Interviewer: The target is the bacterial thiamine biosynthesis protein ThiS: MELIINGEAHEYLKPLTVQELLQQLNLNAERVIVEINRTILSPTGHNETELKQGDTIELVQFVGGG

The starting minibinder is: GLRIRIRIVNTVPDPDVRRGLDSLANLLRRVAREPDDRERIKRLVRFVADVLEERFGLRVRARVTFDGDEITVNIEVSDRQ

Predicted structure:
């Protein structure tokens, strides 16, 4: 499955939910804003939103260093 | 696409805030190169501002203005006092 993440193509072996994608990227849902196909996704939807072939995902990341 | 000018004034020393604002700026530059979607730009800026206020407890002033084919995004971030 191919996803476009922050403007770049990424390949995944299996279908993923948004929550699973964030886990693969080592991102905390509380530290990221997710937009899928031009629609901002509420954190409550991360477990129930399935990503599909060709989905465009934009991530705004607030990564904790301290 | 649109010509975009981004001005960010951030007085908060937290590197997470700086990284988030940089991440938003990069996203907005990519979005501006796509077919004109002015509402998407406004929604992204508002949502990030809300996150900074609600999750980081910061004071945020954000303004998005349109002048012909130009978008100006102004974001001011400071500690809430």
């Amino acid at each position: 499955m191919e996803l476009i993440i922050n403007g770049e193509a990424h390949e995944y072996l299996k279908p993923l939910t948004v929550q699973e994608l964030l886990q693969q990227l080592n991102l905390n849902a509380e530290r990221v804003i997710v937009e899928i196909n031009r629609t901002i996704l509420s954190p409550t939807g991360h477990n129930e939103t399935e990503l599909k072939q060709g989905d465009t995902i934009e991530l705004v990341q607030f990564v904790g260093g301290g | 696409g649109l010509r975009i000018r981004i001005r960010i004034v951030n007085t908060v020393p937290d590197p997470d805030v700086r990284r988030g604002l940089d991440s938003l700026a990069n996203l907005l530059r990519r979005v501006a190169r796509e077919p004109d979607d002015r509402e998407r730009i406004k929604r992204l800026v508002r949502f990030v501002a809300d996150v900074l206020e609600e999750r980081f407890g910061l004071r945020v002033r954000a303004r998005v203005t349109f002048d012909g084919d130009e978008i100006t995004v102004n974001i001011e971030v400071s500690d809430r006092q």

Designer: All structures and binding effects here are computed predictions, not measurements.

Interviewer: Binder G20, in helix 1, just grazes target V60, Q61 and F62. Is G20->F an upgrade for binding?

Designer: No, it's a predicted downgrade, so the starting design remains the current lead. The variant can't be placed reliably on the target. Perhaps the helix lies too close there to admit a ring.

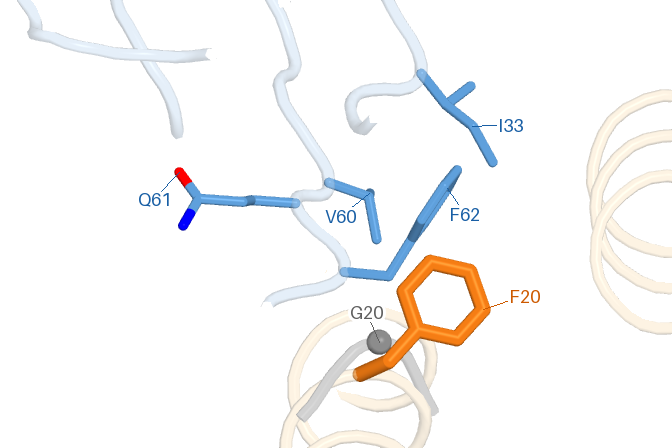
G20->F near target I33, V60, Q61 and F62, with the old side chain gray, the new one orange and target residues blue. Only one of the repeated predictions is pictured each time, with dashes for its possible hydrogen bonds; only those that persist from model to model count as bonds in the text.

Interviewer: Binder L27, in helix 1, rests against target E58. Is the L27->V variant a stronger binder?

Designer: Yes, it's predicted to be stronger and becomes the current lead. Valine touches both target E58 and V60, while binder L24 reaches V60 and binder R30 hydrogen-bonds to the backbone of target N6. A shorter side chain may let the helix settle closer.

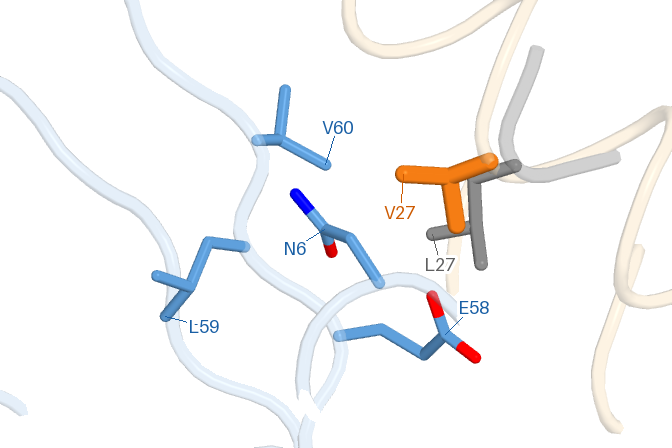
L27->V with target N6, E58, L59 and V60.

Interviewer: Binder I4, in strand 1, has no lasting target contact. How would binding shift with I4->V?

Designer: It's not expected to shift, so isoleucine stays. Valine is also off the interface, and contacts gained elsewhere bring no evident benefit.

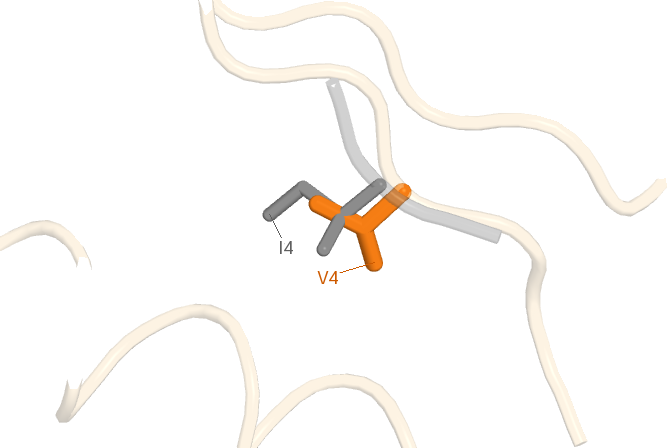
I4->V, with no target residue close enough to draw.

Interviewer: Binder L44, in helix 2, lies against target E35 and I40. Is the interaction likely to be reinforced by L44->V?

Designer: No, it's predicted to be undermined. Valine only skims those residues, and binder E34 loses its salt bridge to target R38. Leucine's extra reach seems to matter here, and it stays.

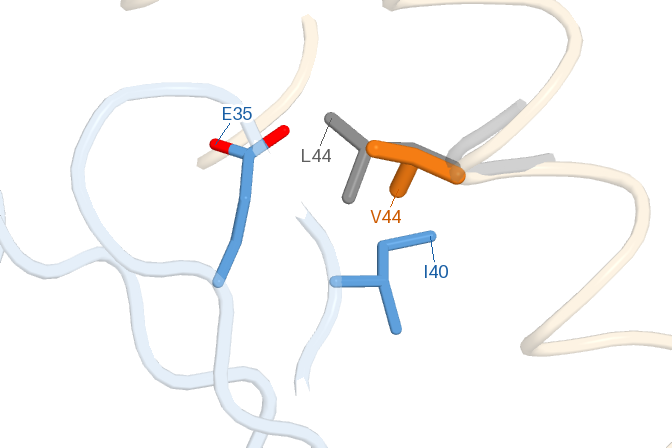
L44->V with target E35 and I40.

Interviewer: Binder V27 sits against target E58 and V60. Is V27->R an upgrade over the current lead?

Designer: No, it's a large predicted downgrade, and no trustworthy bound arrangement emerges. Arginine could in principle pair with E58, but a long, charged side chain probably fits poorly in this snug, partly nonpolar spot.

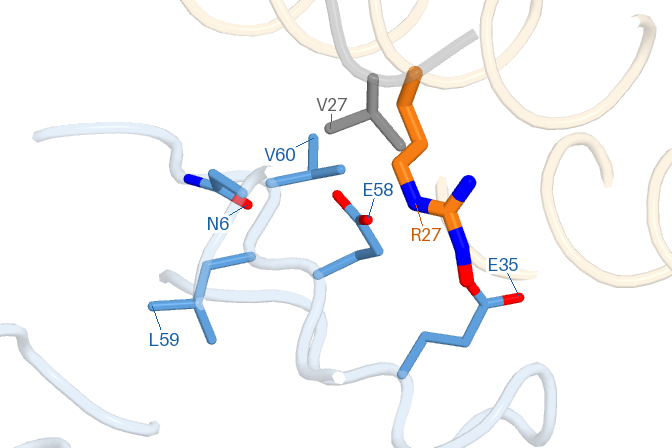
V27->R with target N6, E35, E58, L59 and V60.

Interviewer: Binder R40, in helix 2, forms a salt bridge with target E35 and leans on target R38 despite their like charges. Is the R40->Y variant a stronger binder?

Designer: No, it's modelled as weaker. Tyrosine touches both and hydrogen-bonds to E35, but that salt bridge goes, as does the one from binder E34 to target R38. Charge pairing apparently outweighs relief from repulsion.

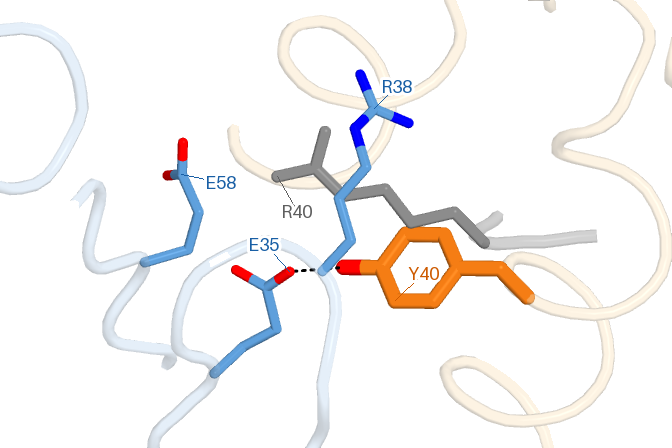
R40->Y with target E35, R38 and E58.

Interviewer: Binder V48, in helix 2, contacts target I33 and F62. How would binding shift with V48->T?

Designer: It's predicted to strengthen, making this the current lead. Threonine, similar in shape but carrying a hydroxyl, keeps both contacts, and binder R55 gains a hydrogen bond to the backbone of target E30. A subtle repositioning may help, though the local contacts don't explain the gain.

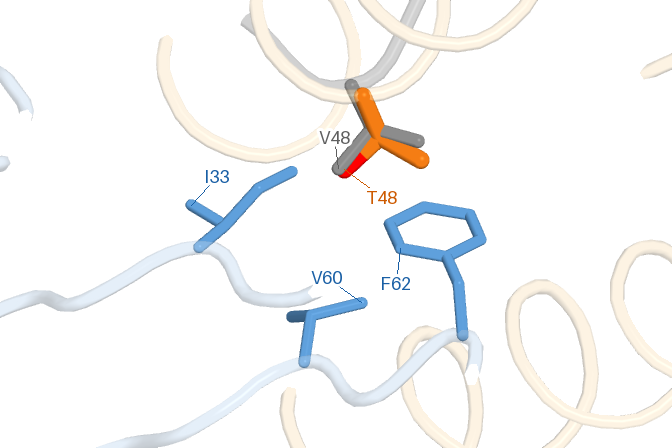
V48->T with target I33, V60 and F62.

Interviewer: Binder S23, in helix 1, hydrogen-bonds to the backbone of target L59 and Q61 and nestles against V60 and Q61. Is S23->Q likely to reinforce the interaction?

Designer: No, it's expected to undermine it. Glutamine keeps the V60 contact and the Q61 bond but loses the L59 bond, and binder D16 loses its salt bridge to target R31. Little serine probably fits this strand's backbone better.

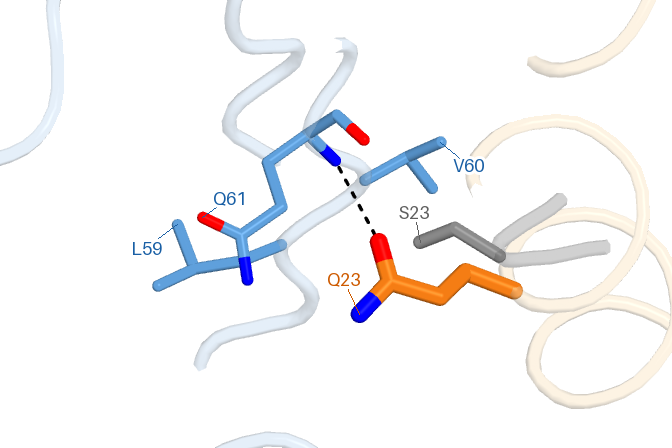
S23->Q with target L59, V60 and Q61.

Interviewer: Binder D16, in helix 1, pairs with target R31, touches F62 and hydrogen-bonds to the backbone of G64. Is D16->S an upgrade?

Designer: No, the prediction is a sideways move, so aspartate stays. Serine hydrogen-bonds to target R31 and touches target V63, which may compensate for the lost contacts.

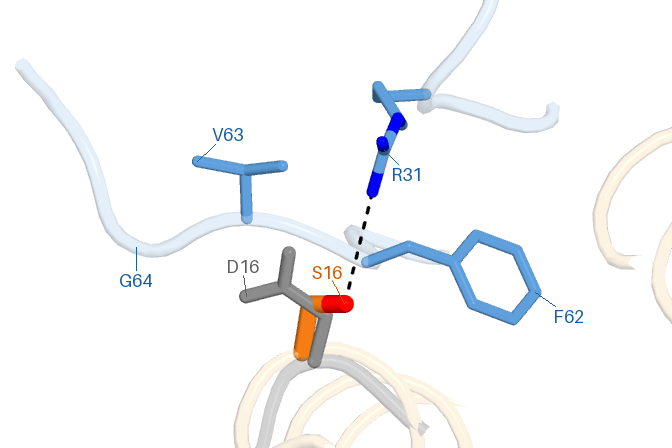
D16->S with target R31, F62, V63 and G64.

Interviewer: Binder F47, in helix 2, covers target I33 and I40. Is the F47->Y variant a stronger binder?

Designer: Yes, it's computed to be stronger and takes over as the current lead. Tyrosine covers the same isoleucines, while binder D16 gains contact with target V63 and binder V51 loses target F62. The hydroxyl may suit a partly exposed edge, but it makes no new bond that would explain the result.

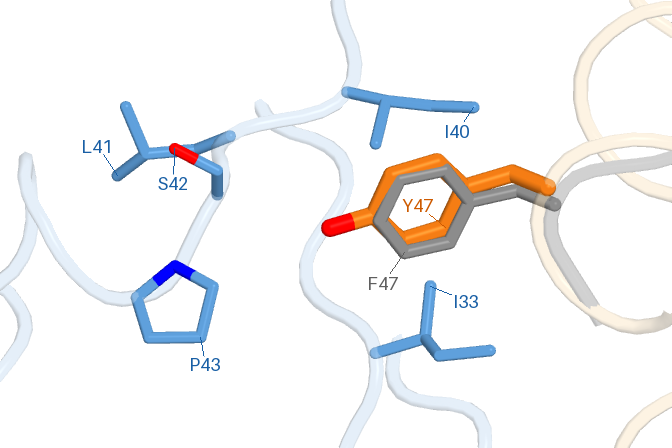
F47->Y with target I33, I40, L41, S42 and P43.

Interviewer: Binder R40 still pairs with target E35 beside target R38. How would binding shift with R40->N?

Designer: It's predicted to weaken. Asparagine hydrogen-bonds to E35 and touches R38 but, like tyrosine, offers no salt bridge. Two very different neutral replacements point to the positive charge as important.

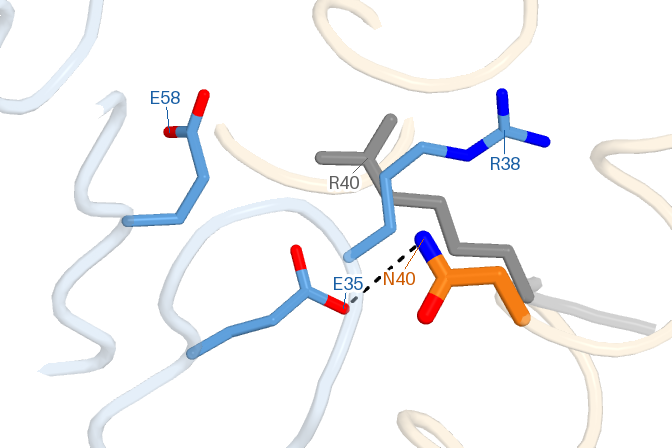
R40->N with target E35, R38 and E58.

Interviewer: Binder V27 still touches target E58 and V60. Is the reverse swap, V27->L, likely to reinforce the interaction?

Designer: No, predicted binding is left as is, and valine stays. Leucine loses V60, and binder R30 loses its bond to the backbone of target N6, without evident cost. Valine's earlier advantage may depend on the surrounding sequence, which has since changed.

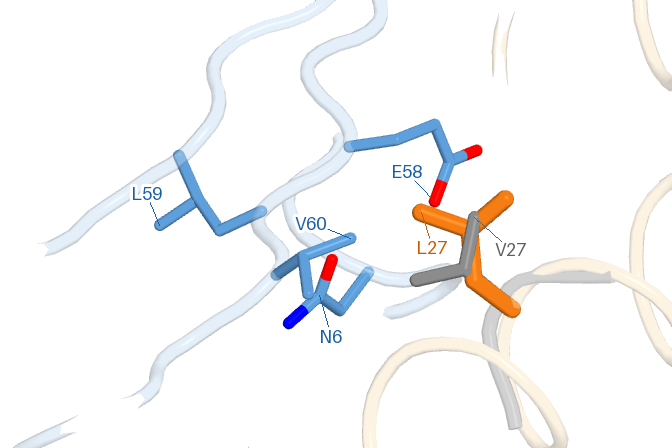
V27->L with target N6, E58, L59 and V60.

Interviewer: Binder T11 sits in a loop with no persistent target contact. Is T11->K an upgrade?

Designer: No, it's modelled as a sideways move and isn't kept. Lysine finds no partner either. A backbone hydrogen bond appears between binder G20 and target Q61, to no clear effect.

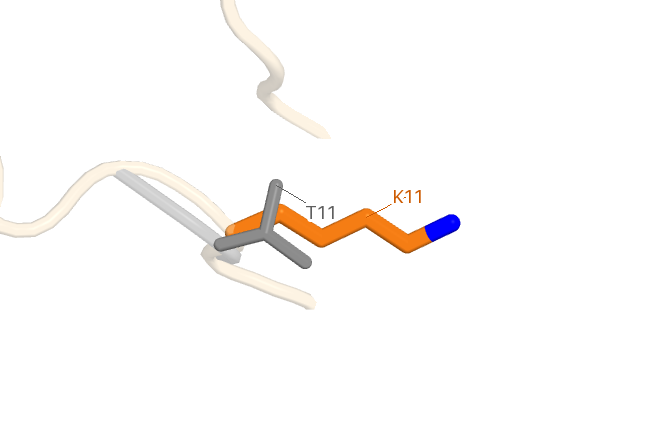
T11->K, with no target residue near enough to show.

Interviewer: Binder R3 and P35 are both in loops, and neither steadily touches the target. Is the R3->P/P35->D variant a stronger binder?

Designer: Yes, it's predicted to be stronger, and both swaps enter the current lead. Binder D35 forms a salt bridge with target R38, while binder D37 loses one to that arginine. Binder P3 stays off the interface. The new pairing may be better placed, or proline may stiffen the start of the chain, but neither swap can be credited alone.

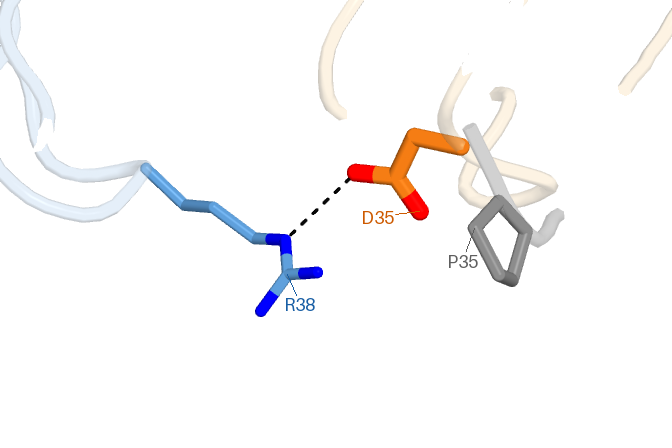
P35->D with target R38.

Interviewer: Binder R80, in the loop at the chain's end, has no regular target partner. How would binding shift with R80->A?

Designer: No shift is expected, so arginine stays. Alanine also makes no contact, and a hydrogen bond lost between binder R30 and target N6 seems to matter little.

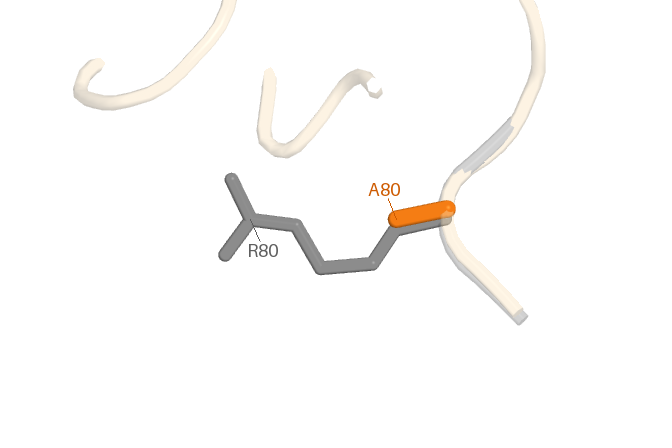
R80->A, with no target residue within drawing range.

Interviewer: Binder E34, in helix 1, by now has no stable target contact. Is E34->T likely to reinforce the interaction?

Designer: No, computed binding is about the same, and the swap is set aside. Threonine doesn't engage the target, and binder R30 again loses a bond to target N6. With binder D35 serving target R38, this glutamate's charge may be dispensable.

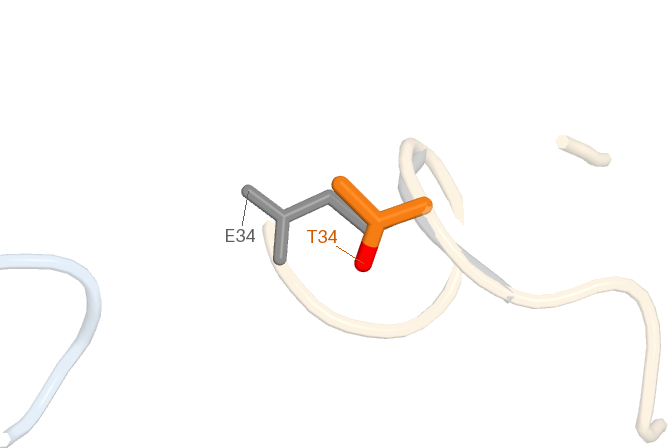
E34->T, with no target residue close enough to appear.

Interviewer: Binder L52, in helix 2, presses on target F62. Is L52->I an upgrade?

Designer: No, it's a predicted sideways move, so leucine stays. Isoleucine keeps the contact, binder V51 also reaches F62, and binder G20 makes a backbone bond with target Q61. Either nonpolar shape seems to suit the ring.

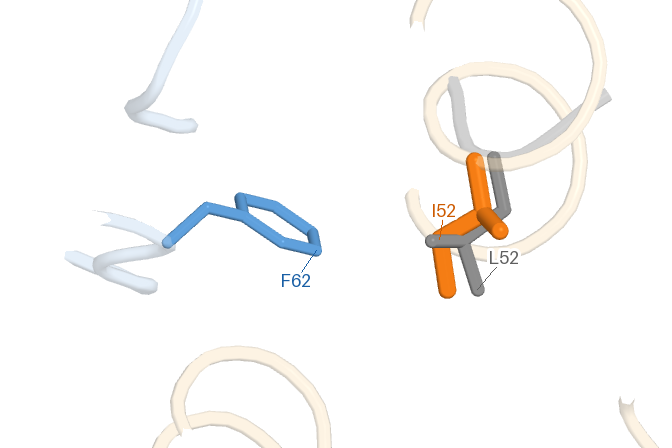
L52->I with target F62.

Interviewer: Binder R43, in helix 2, only brushes target R38 and I40. Is the R43->Y variant a stronger binder?

Designer: No, it's predicted to be weaker. Tyrosine settles on I40 and binder D37 regains its salt bridge to R38, while binder R30 loses a bond to target N6. That loss is harmless in other variants, so the contacts don't account for the decline.

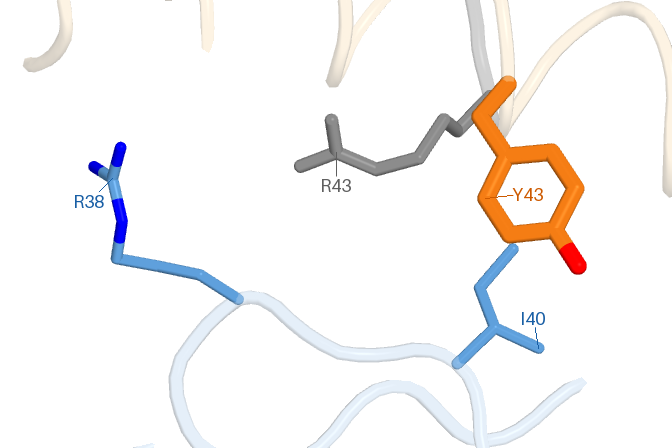
R43->Y with target R38 and I40.

Interviewer: Binder T72, in strand 3, lies away from the target. How would binding shift with T72->V?

Designer: It's expected to hold steady, and threonine stays. Valine is similar in size and likewise makes no target contact.

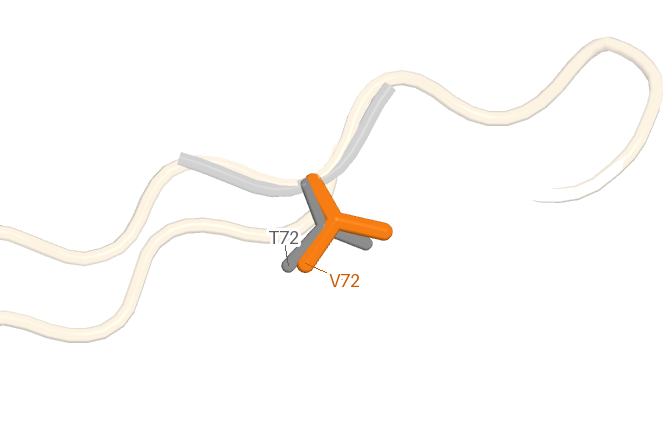
T72->V, with no target residue nearby to draw.

Interviewer: Which design is best overall?

Designer: The one carrying R3->P/L27->V/P35->D/F47->Y/V48->T. It's predicted to bind far better than the start, with a confidently modelled interface.

Its sequence is: GLPIRIRIVNTVPDPDVRRGLDSLANVLRRVAREDDDRERIKRLVRYTADVLEERFGLRVRARVTFDGDEITVNIEVSDRQ

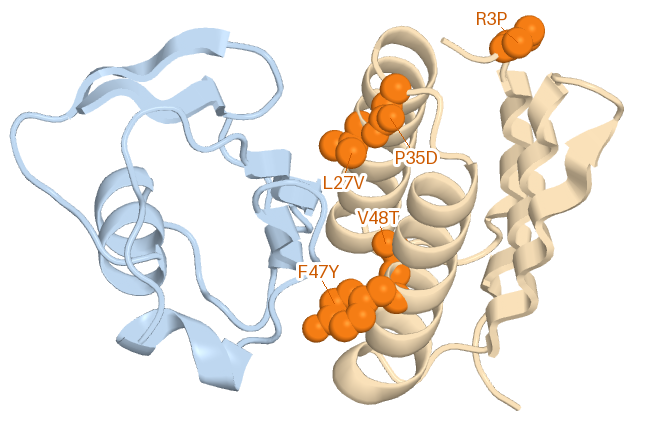
The whole final complex, with the target pale blue, the binder pale orange and side chains that differ from the start as orange spheres.

Interviewer: What does this target want from a binder?

Designer: The predictions favor compact side chains where helix 1 meets the target strand from E58 to Q61: binder G20, S23 for backbone hydrogen bonding, and V27, though leucine can match it in some settings. On either side, binder D16 pairs with target R31, a charge serine can do without, and binder R30 pairs with target E58.

On helix 2, they favor a largely nonpolar face over target I33, I40 and F62. That means leucine's reach at binder position 44, tyrosine at 47, threonine at 48 and leucine or isoleucine at 52, alongside binder V51 and F56. They also favor a positive binder R40 facing target E35 and E58, and possibly an acidic loop residue facing target R38.

The swaps to avoid, by these predictions, are those that add bulk at binder positions 20 or 23, put arginine at 27, neutralize 40, put tyrosine at 43 or shorten 44. Single swaps away from the interface leave predicted binding about the same.